User: The target is a DUF551 domain-containing protein from Alcaligenaceae: MSNWQPVTTNPPAAGQYEARIQMSEGRFLPIMVRYWDGTKWYSRTGRRYTGFGNCGDLSQQSWRPIPTDGGA

The starting nanobody, numbered sequentially along its chain, is: EVQLVESGGGLVQAGESLRLSCAASGSISKYYFVGWYRQPPGKQREGVAAIFDEDIIYYAESVKGRFAISKANAKNTVYLQMNSLRPEDTAVYYCKVADSYSQYWGQGTQVTVSS

Structure prediction before any mutation:
Amino acid sequence: MSNWQPVTTNPPAAGQYEARIQMSEGRFLPIMVRYWDGTKWYSRTGRRYTGFGNCGDLSQQSWRPIPTDGGA
Amino acid sequence: EVQLVESGGGLVQAGESLRLSCAASGSISKYYFVGWYRQPPGKQREGVAAIFDEDIIYYAESVKGRFAISKANAKNTVYLQMNSLRPEDTAVYYCKVADSYSQYWGQGTQVTVSS
């Protein structure tokens, strides 16, 4: 089951999130990390502007909480 | 507004290489997305390669290891190096850039790969 949220829904807190952009049917850019400051999206470190959430067709952009379980 | 002109297409044999260029009429450094799409005969336009936010690079699975996207901001040009071409790469190739408000497309350049 997908846990992706549309980019038009604000995250619950400031912080880093995984972000995904659909390029065409069945084709997605690599999952990236972007920073939400409570009002706008920024690059992974929060120091630069990003096109994610701010550019292009927003209906094809999504975010999710960074997975916390990477262990066996 | 920016105008984009693709060039470098043509007829080649399978296994050969082509380099596509997309020349912009103005600065491309402000666009968060630059990319290449292709439209095979009778099919929908599909994403081929892209650079997003200068650090995220996408390739379609069918072209990984064979195609390379790059851009030269000083020349306002986006490139697609296409190696080991196959007949299924035959398509009209389109350049696209996008900013917060608009998407801009080139006119397309035909690539035909014969066996």
């Amino acid at each position: 089951m997908s846990n992706w949220q549309p980019v038009t829904t604000n995250p619950p807190a400031a912080g880093q999130y995984e972000a995904r952009i659909q390029m065409s049917e069945g084709r997605f850019l690599p999952i990236m990390v972007r920073y939400w400051d409570g009002t706008k999206w920024y690059s992974r470190t929060g120091r630069r502007y990003t096109g994610f959430g701010n550019c292009g067709d927003l209906s094809q952009q999504s975010w999710r909480p960074i997975p916390t379980d990477g262990g066996a | 507004e920016v105008q984009l002109v693709e060039s470098g297409g043509g007829l080649v044999q399978a296994g050969e290489s082509l380099r596509l260029s997309c020349a912009a009429s103005g600065s491309i450094s402000k666009y968060y997305f630059v990319g290449w799409y292709r439209q095979p005969p009778g099919k929908q336009r599909e994403g081929v390669a892209a650079i997003f936010d200068e650090d995220i690079i996408y390739y379609a699975e069918s072209v990984k290891g064979r195609f390379a996207i790059s851009k030269a901001n000083a020349k306002n040009t986006v490139y697609l190096q296409m190696n080991s071409l196959r007949p299924e790469d035959t398509a009209v190739y389109y350049c696209k850039v996008a900013d917060s408000y608009s998407q801009y497309w080139g006119q397309g350049t035909q690539v035909t790969v014969s066996s």

Expert: Every structure and binding effect discussed here is computed rather than measured.

User: In what direction, if any, would K30R/A98Y move binding? The binder's Lys30, in CDR1, has no stable target contact, and Ala98, in CDR3, grazes target Cys55.

Expert: Upward, by prediction, so this variant becomes the current lead. Arg30 makes no lasting contact either, while Tyr98 rests against target Cys55 and Gly56. The ring probably covers surface that alanine cannot reach, though neither substitution is tested alone.

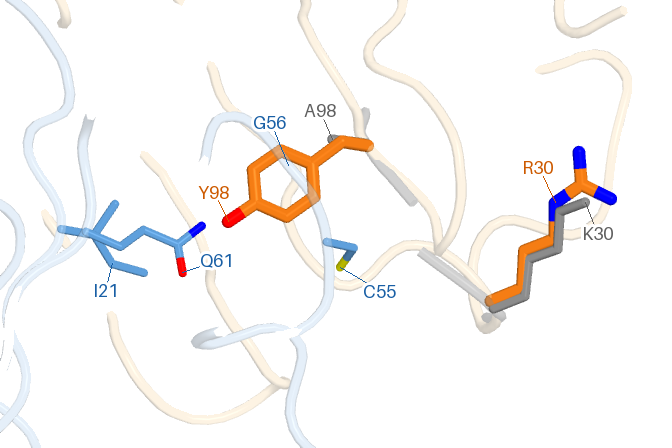
A98Y and K30R, with old side chains gray, new ones orange, and target Ile21, Cys55, Gly56 and Gln61 blue. Only one of the repeated predictions is pictured each time, with dashes for its possible hydrogen bonds; only those that persist from model to model count as bonds in the text.

User: Is binding lost with Y32P/I57L? Tyr32 in CDR1 lies against target Gly51 and Cys55, and Ile57 in CDR2 brushes target Pro30.

Expert: No, a gain is predicted, and both substitutions join the current lead. Pro32 keeps those contacts and adds target Tyr49, while Leu57 still brushes Pro30. Binder Asp99 gains a backbone hydrogen bond with target Gly56, although binder Asp55 loses its salt bridge to target Arg34 and binder Ile56 leaves target Leu29. Proline may stiffen CDR1 in a suitable shape.

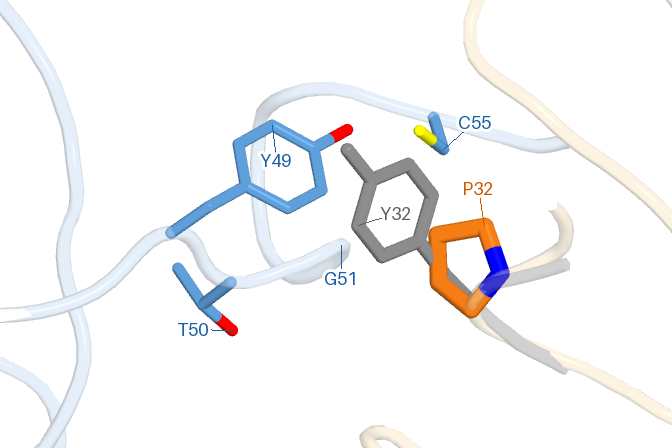
Y32P beside target Tyr49, Thr50, Gly51 and Cys55.

User: True or false: F33L/D53N would outperform the current lead. Phe33 in CDR1 skims target Met23. Asp53 in CDR2 forms a salt bridge with target Arg34 and hydrogen bonds with Thr50 and the Gly51 backbone.

Expert: False, it is predicted to underperform badly, and the lead stands. The variant cannot be placed reliably on the target. Asparagine is similar in size to aspartate but lacks the charge that complements Arg34, a plausible cost, though losing the Phe33 ring may also matter.

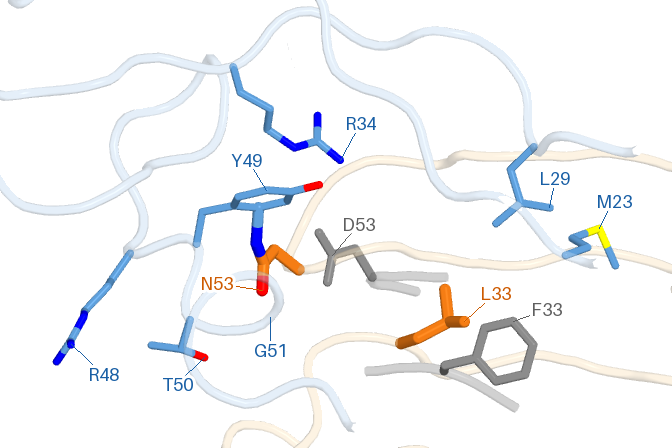
D53N and F33L, with target residues including Met23, Arg34, Thr50 and Gly51.

User: Is the P32V/Y98P variant predicted to bind more strongly? Binder Pro32 meets target Tyr49, Gly51 and Cys55, and binder Tyr98 covers Cys55 and Gly56.

Expert: No, it appears to bind far more weakly and is dropped. Its modelled position is too uncertain to show contacts. Moving proline's backbone constraint from one loop to another could reshape both, and the tyrosine ring is gone too.

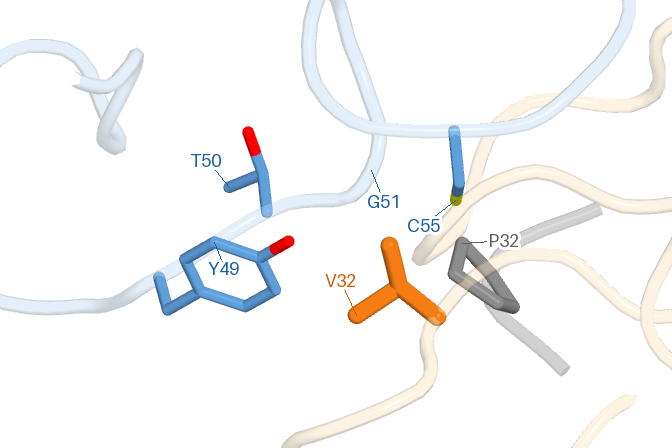
P32V near target Tyr49, Thr50, Gly51 and Cys55.

User: Would Y58D/Y98F make the binder better? Tyr58 in CDR2 lies across target Met23, Arg27, Phe28 and Leu29, while binder Tyr98 sits on Cys55 and Gly56.

Expert: Probably not; it looks much worse in the prediction. Asp58 forms a salt bridge with target Arg27 and touches Leu29 and Pro30, but leaves Met23 and Phe28, and binder Glu46 loses its own bridge to Arg27. Phe98 keeps the tyrosine's contacts, so suspicion falls on position 58, where broad packing is sacrificed and one salt bridge merely replaces another.

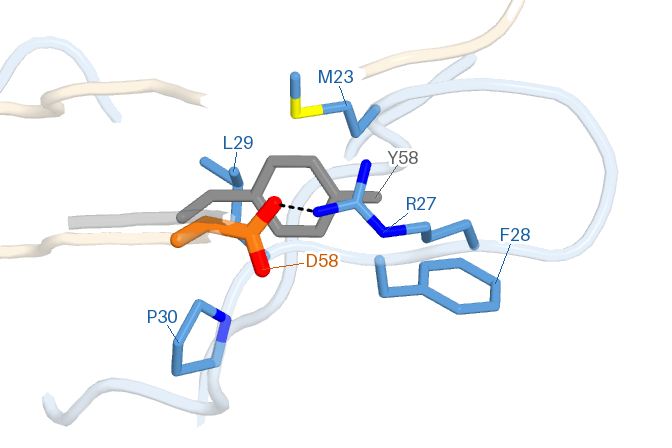
Y58D with target Met23, Arg27, Phe28, Leu29 and Pro30.

User: Which way, if any, would F52L/L57I move binding? The binder's Phe52, in CDR2, nestles among target Ile21, Leu29, Met32, Gly51 and Phe52. Binder Leu57 grazes target Pro30.

Expert: Sharply downward, the predictions say. Leu52 retains only Leu29 and Met32, and binder Asp53 loses its hydrogen bond to target Thr50. Ile57 still grazes Pro30, so the likelier problem is that leucine underfills a hydrophobic patch.

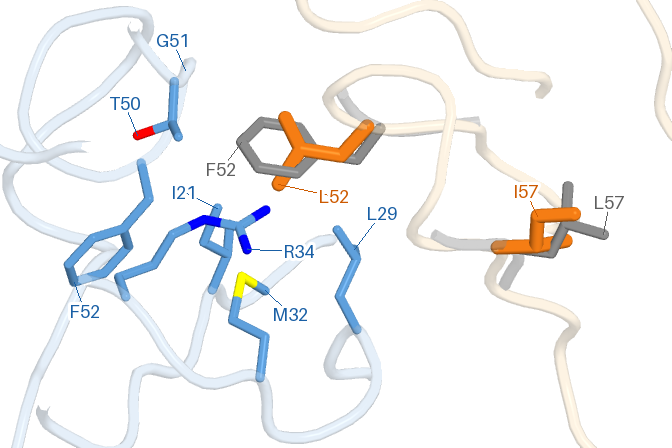
F52L and L57I, with target residues including Ile21, Leu29, Met32 and Phe52.

User: Is binding lost with V34L/S102G? Neither Val34 in CDR1 nor Ser102 in CDR3 touches the target consistently.

Expert: No, it is predicted to improve, making this the current lead. Neither new residue holds a target contact, and the backbone hydrogen bond between binder Asp99 and target Gly56 disappears. The contacts do not explain the gain.

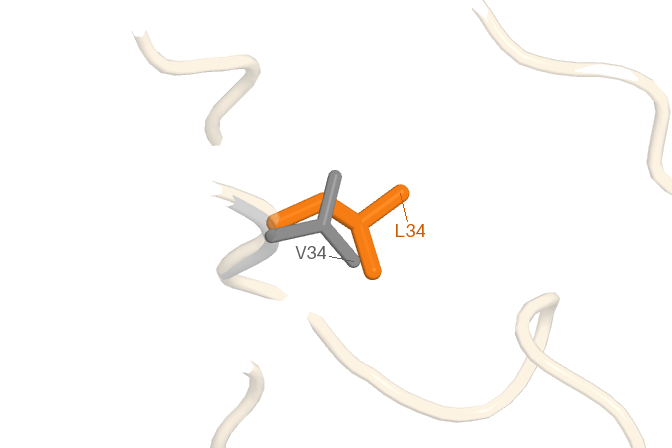
V34L, with no target residue near enough to draw.

User: True or false: P32E/Y58R would bind better than the current lead. Binder Pro32 rests on target Tyr49, Gly51 and Cys55, and binder Tyr58 on Met23 and Arg27 through Leu29.

Expert: False, it is expected to fall far short, and no dependable binding arrangement emerges. Arginine could be repelled by target Arg27, while glutamate brings a charge to a site where proline has only uncharged partners.

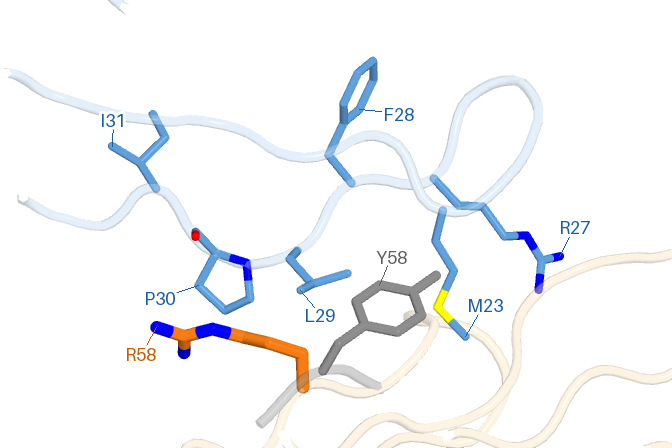
Y58R superimposed on the earlier design's pose, near target Met23 and Arg27 through Ile31.

User: Is F52W/I56M predicted to bind more strongly? Binder Phe52 occupies the patch around target Ile21, Leu29 and Met32, and Ile56 in CDR2 leans on target Pro30 and Met32.

Expert: No, predicted binding is much weaker, with no trustworthy placement. Tryptophan may be too bulky for the patch, and flexible methionine may fit less snugly than isoleucine.

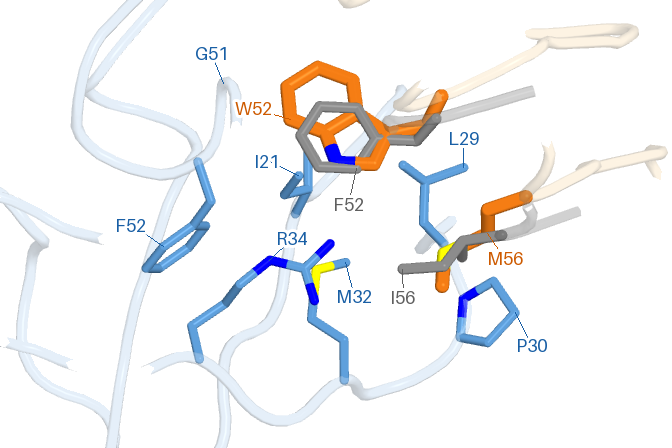
F52W and I56M, with target residues including Ile21, Leu29, Pro30 and Met32.

User: Would P32G/I56L improve the binder? Its Pro32 contacts target Tyr49, Gly51 and Cys55, and its Ile56 contacts target Pro30 and Met32.

Expert: Probably not; the computed result is far worse, and the new contacts are unresolved. Glycine removes proline's packing surface and probably loosens CDR1, though leucine's different branching could contribute.

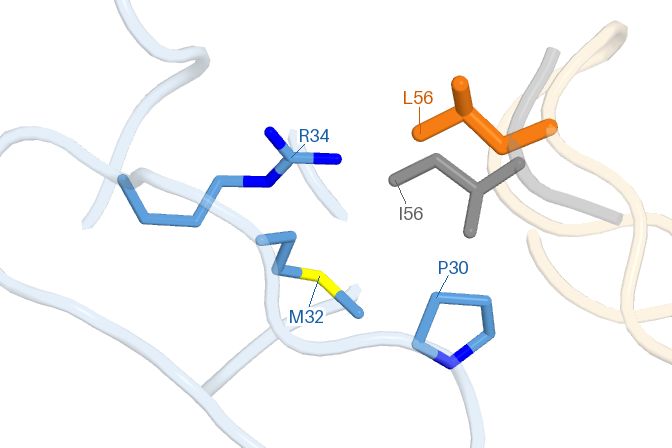
I56L overlaid on the earlier design's pose, beside target Pro30, Met32 and Arg34.

User: In what direction would D53G/S100T shift binding? Binder Asp53 bonds with target Arg34, Thr50 and Gly51, while Ser100 in CDR3 lightly touches target Asn54 and Cys55.

Expert: Steeply downward, by prediction, without a well-defined complex. Glycine has no side chain to supply aspartate's polar interactions, which seems a greater loss than altering serine's marginal contact.

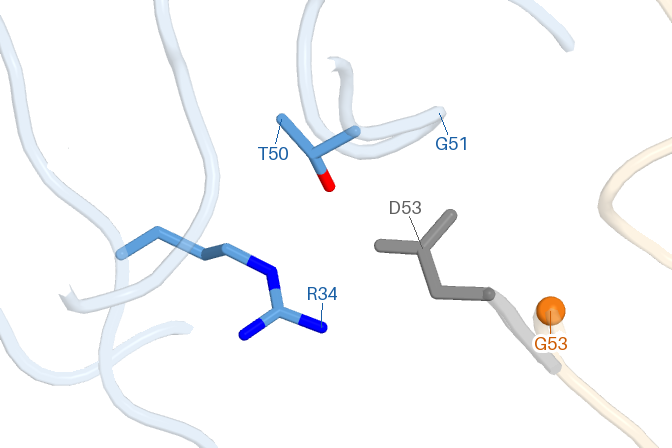
D53G placed on the earlier design's pose, with target Arg34, Thr50 and Gly51.

User: Does L57M/Y98V cost binding? Binder Leu57 just reaches target Pro30, and binder Tyr98 lies over target Cys55 and Gly56.

Expert: Yes, predicted binding declines greatly. Met57 remains marginal, while Val98 touches target Cys55 and Leu58 but leaves Gly56. Binder Asp99 regains its backbone bond to Gly56, yet binder Pro32 and Glu46 lose their packing against target Tyr49 and Arg27, respectively. A short, branched side chain seems a poor replacement for a flat ring over glycine.

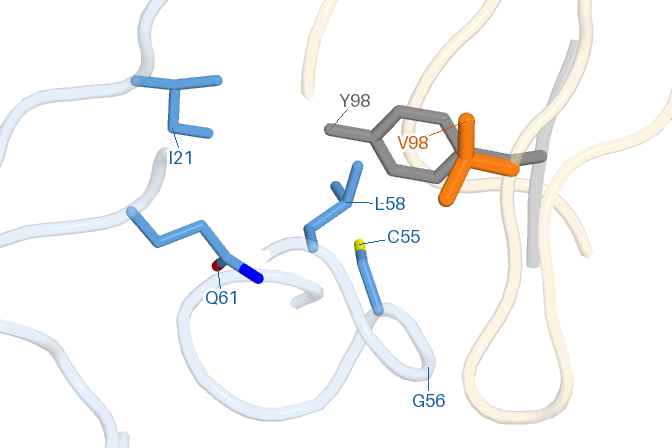
Y98V with target Ile21, Cys55, Gly56, Leu58 and Gln61.

User: True or false: D53T/Y98I would outperform the current lead. Binder Asp53 engages target Arg34, Thr50 and Gly51, and binder Tyr98 meets Cys55 and Gly56.

Expert: False, it is predicted to do much worse, and its orientation on the target is uncertain. Threonine can form hydrogen bonds but no salt bridge, and isoleucine lacks an aromatic face. Either could be responsible.

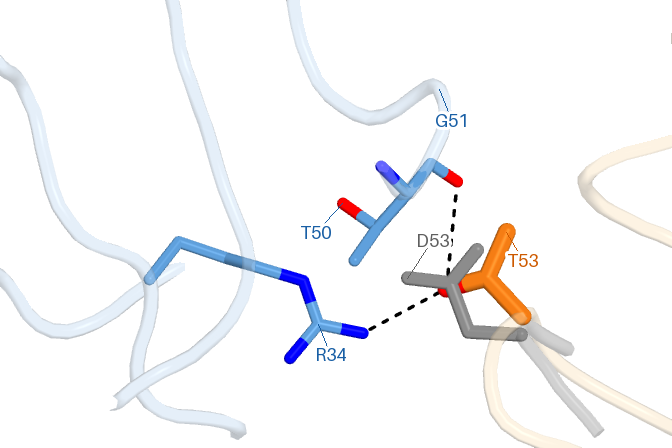
D53T beside target Arg34, Thr50 and Gly51.

User: Is stronger binding predicted for P32H/F52V? Binder Pro32 touches target Tyr49, Gly51 and Cys55, while binder Phe52 fills the patch around target Ile21, Leu29 and Met32.

Expert: No, modelled binding is far weaker. His32 contacts target Tyr49, Thr50 and Gly51, with a hydrogen bond to the Gly51 backbone, and binder Ala60 picks up target Arg27. However, Val52 reaches only Leu29, and binder Asp53 loses its bond to Thr50. The additions apparently cannot offset a largely vacated patch.

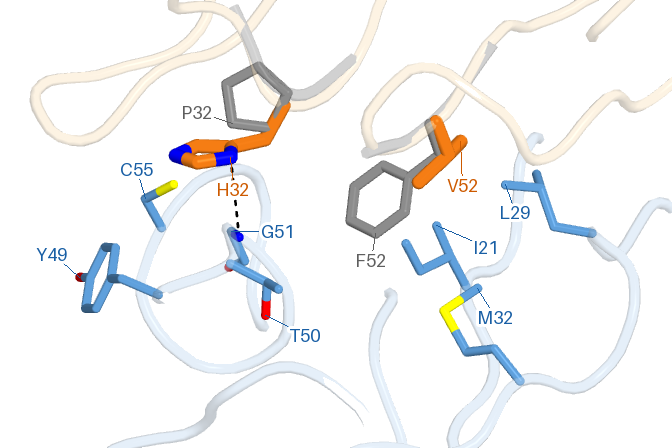
F52V and P32H, with target residues including Ile21, Leu29, Tyr49 and Gly51.

User: Would F52M/D53Y make a better binder? Its Phe52 sits in the target's hydrophobic patch, and its Asp53 holds target Arg34, Thr50 and Gly51.

Expert: Probably not; the prediction looks much worse and offers no credible geometry. Replacing a rigid ring with a flexible chain, and a small acid with a bulky neutral residue, plausibly disrupts both neighbouring anchors.

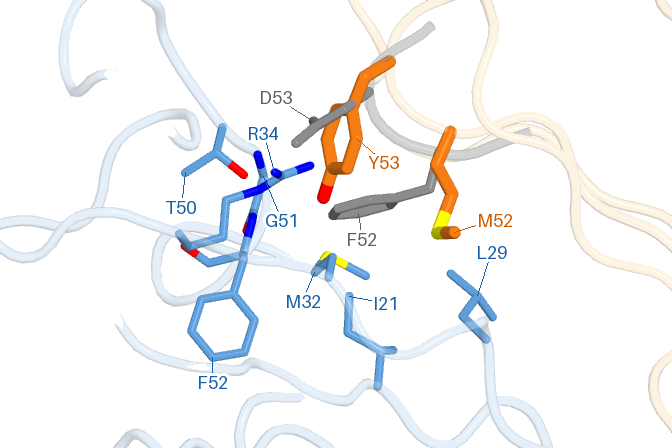
D53Y and F52M laid over the earlier design's pose, with target residues including Ile21, Met32, Arg34 and Thr50.

User: Where, if anywhere, would Y58L/D99L move binding? Binder Tyr58 spans target Met23 and Arg27 through Leu29, and Asp99 in CDR3 skims target Cys55 and Gly56.

Expert: Far downward in the prediction, with no reliable contacts to inspect. Leucine may lack the breadth of the Tyr58 ring, but a change in CDR3 shape from D99L is also possible.

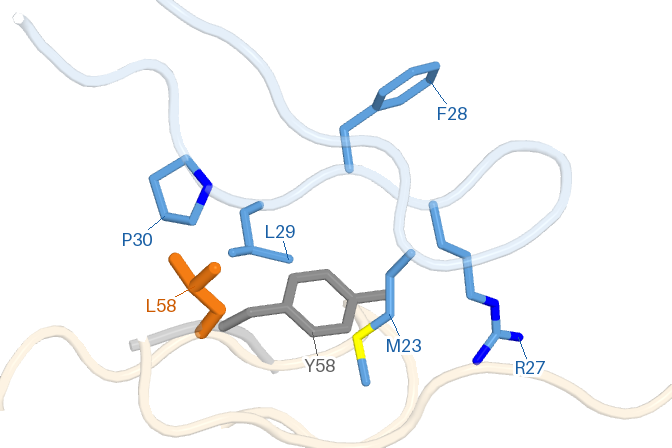
Y58L superimposed on the earlier design's pose, near target Met23 and Arg27 through Pro30.

User: Is binding lost with P32V/F52M? Binder Pro32 meets target Tyr49, Gly51 and Cys55, and binder Phe52 meets target Ile21, Leu29, Met32, Gly51 and Phe52.

Expert: Yes, a large decline is predicted. Val32 keeps only Gly51, Met52 misses target Met32 and Phe52, and binder Asp53 loses its hydrogen bond to target Thr50. Both replacements are hydrophobic, which suggests that shape matters as well.

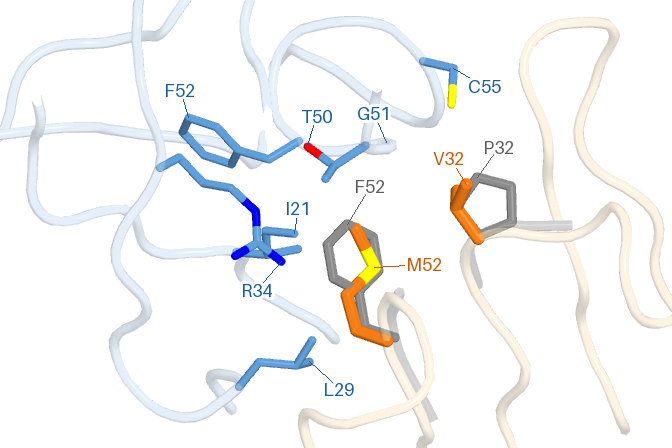
F52M and P32V, with target residues including Ile21, Leu29, Gly51 and Cys55.

User: True or false: F52Y/S100T would beat the current lead. Binder Phe52 lies in the hydrophobic patch and against target Gly51, while binder Ser100 brushes target Asn54 and Cys55.

Expert: False, it is expected to underperform by a wide margin. Tyr52 keeps target Ile21, Leu29 and Met32 and hydrogen-bonds to the backbone of target Phe52, but no longer packs against that residue or Gly51. Thr100 settles against Cys55, and binder Pro32 leaves target Tyr49. Accommodating the hydroxyl may displace the ring, though S100T could share the blame.

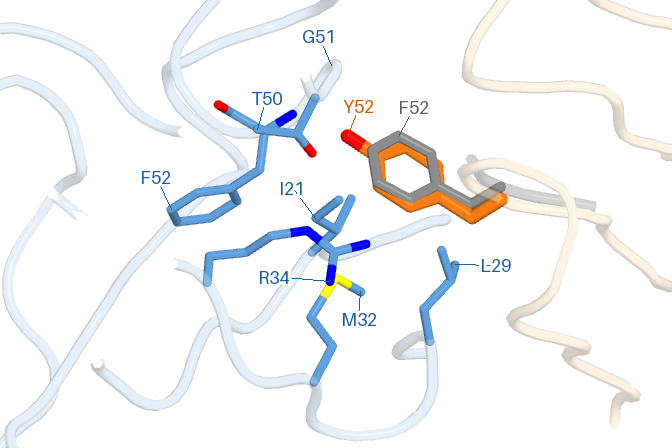
F52Y with target residues including Ile21, Leu29, Met32, Gly51 and Phe52.

User: Which design is best overall?

Expert: The lead carrying K30R/Y32P/V34L/I57L/A98Y/S102G has a confidently modelled interface and is predicted to bind far better than the start. Its sequence is: EVQLVESGGGLVQAGESLRLSCAASGSISRYPFLGWYRQPPGKQREGVAAIFDEDILYYAESVKGRFAISKANAKNTVYLQMNSLRPEDTAVYYCKVYDSYGQYWGQGTQVTVSS

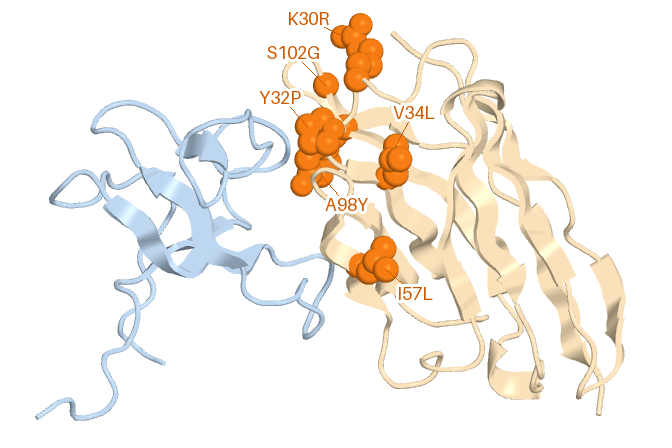
The whole final complex, with the target pale blue, the binder pale orange and side chains that differ from the start as orange spheres.

User: What does this target want from a binder?

Expert: The predictions favor a CDR2 with phenylalanine at 52 for the hydrophobic patch, aspartate at 53 for target Arg34, Thr50 and Gly51, isoleucine at 56 against target Pro30 and Met32, and a broad tyrosine at 58 across the target's Met23 to Leu29 loop. The binder's framework residues Tyr37, Glu46 and Gly47 also hold that loop, although no variant tests them.

Around target Tyr49 to Gly56, the predictions favor a compact, rigid proline at binder position 32 and an aromatic ring at 98. They disfavor variants that shrink or enlarge binder Phe52, remove the charge at 53, replace Pro32, or give up the rings at 58 or 98, even when a new polar bond forms. Because the substitutions all come in pairs, each single-position preference remains an inference.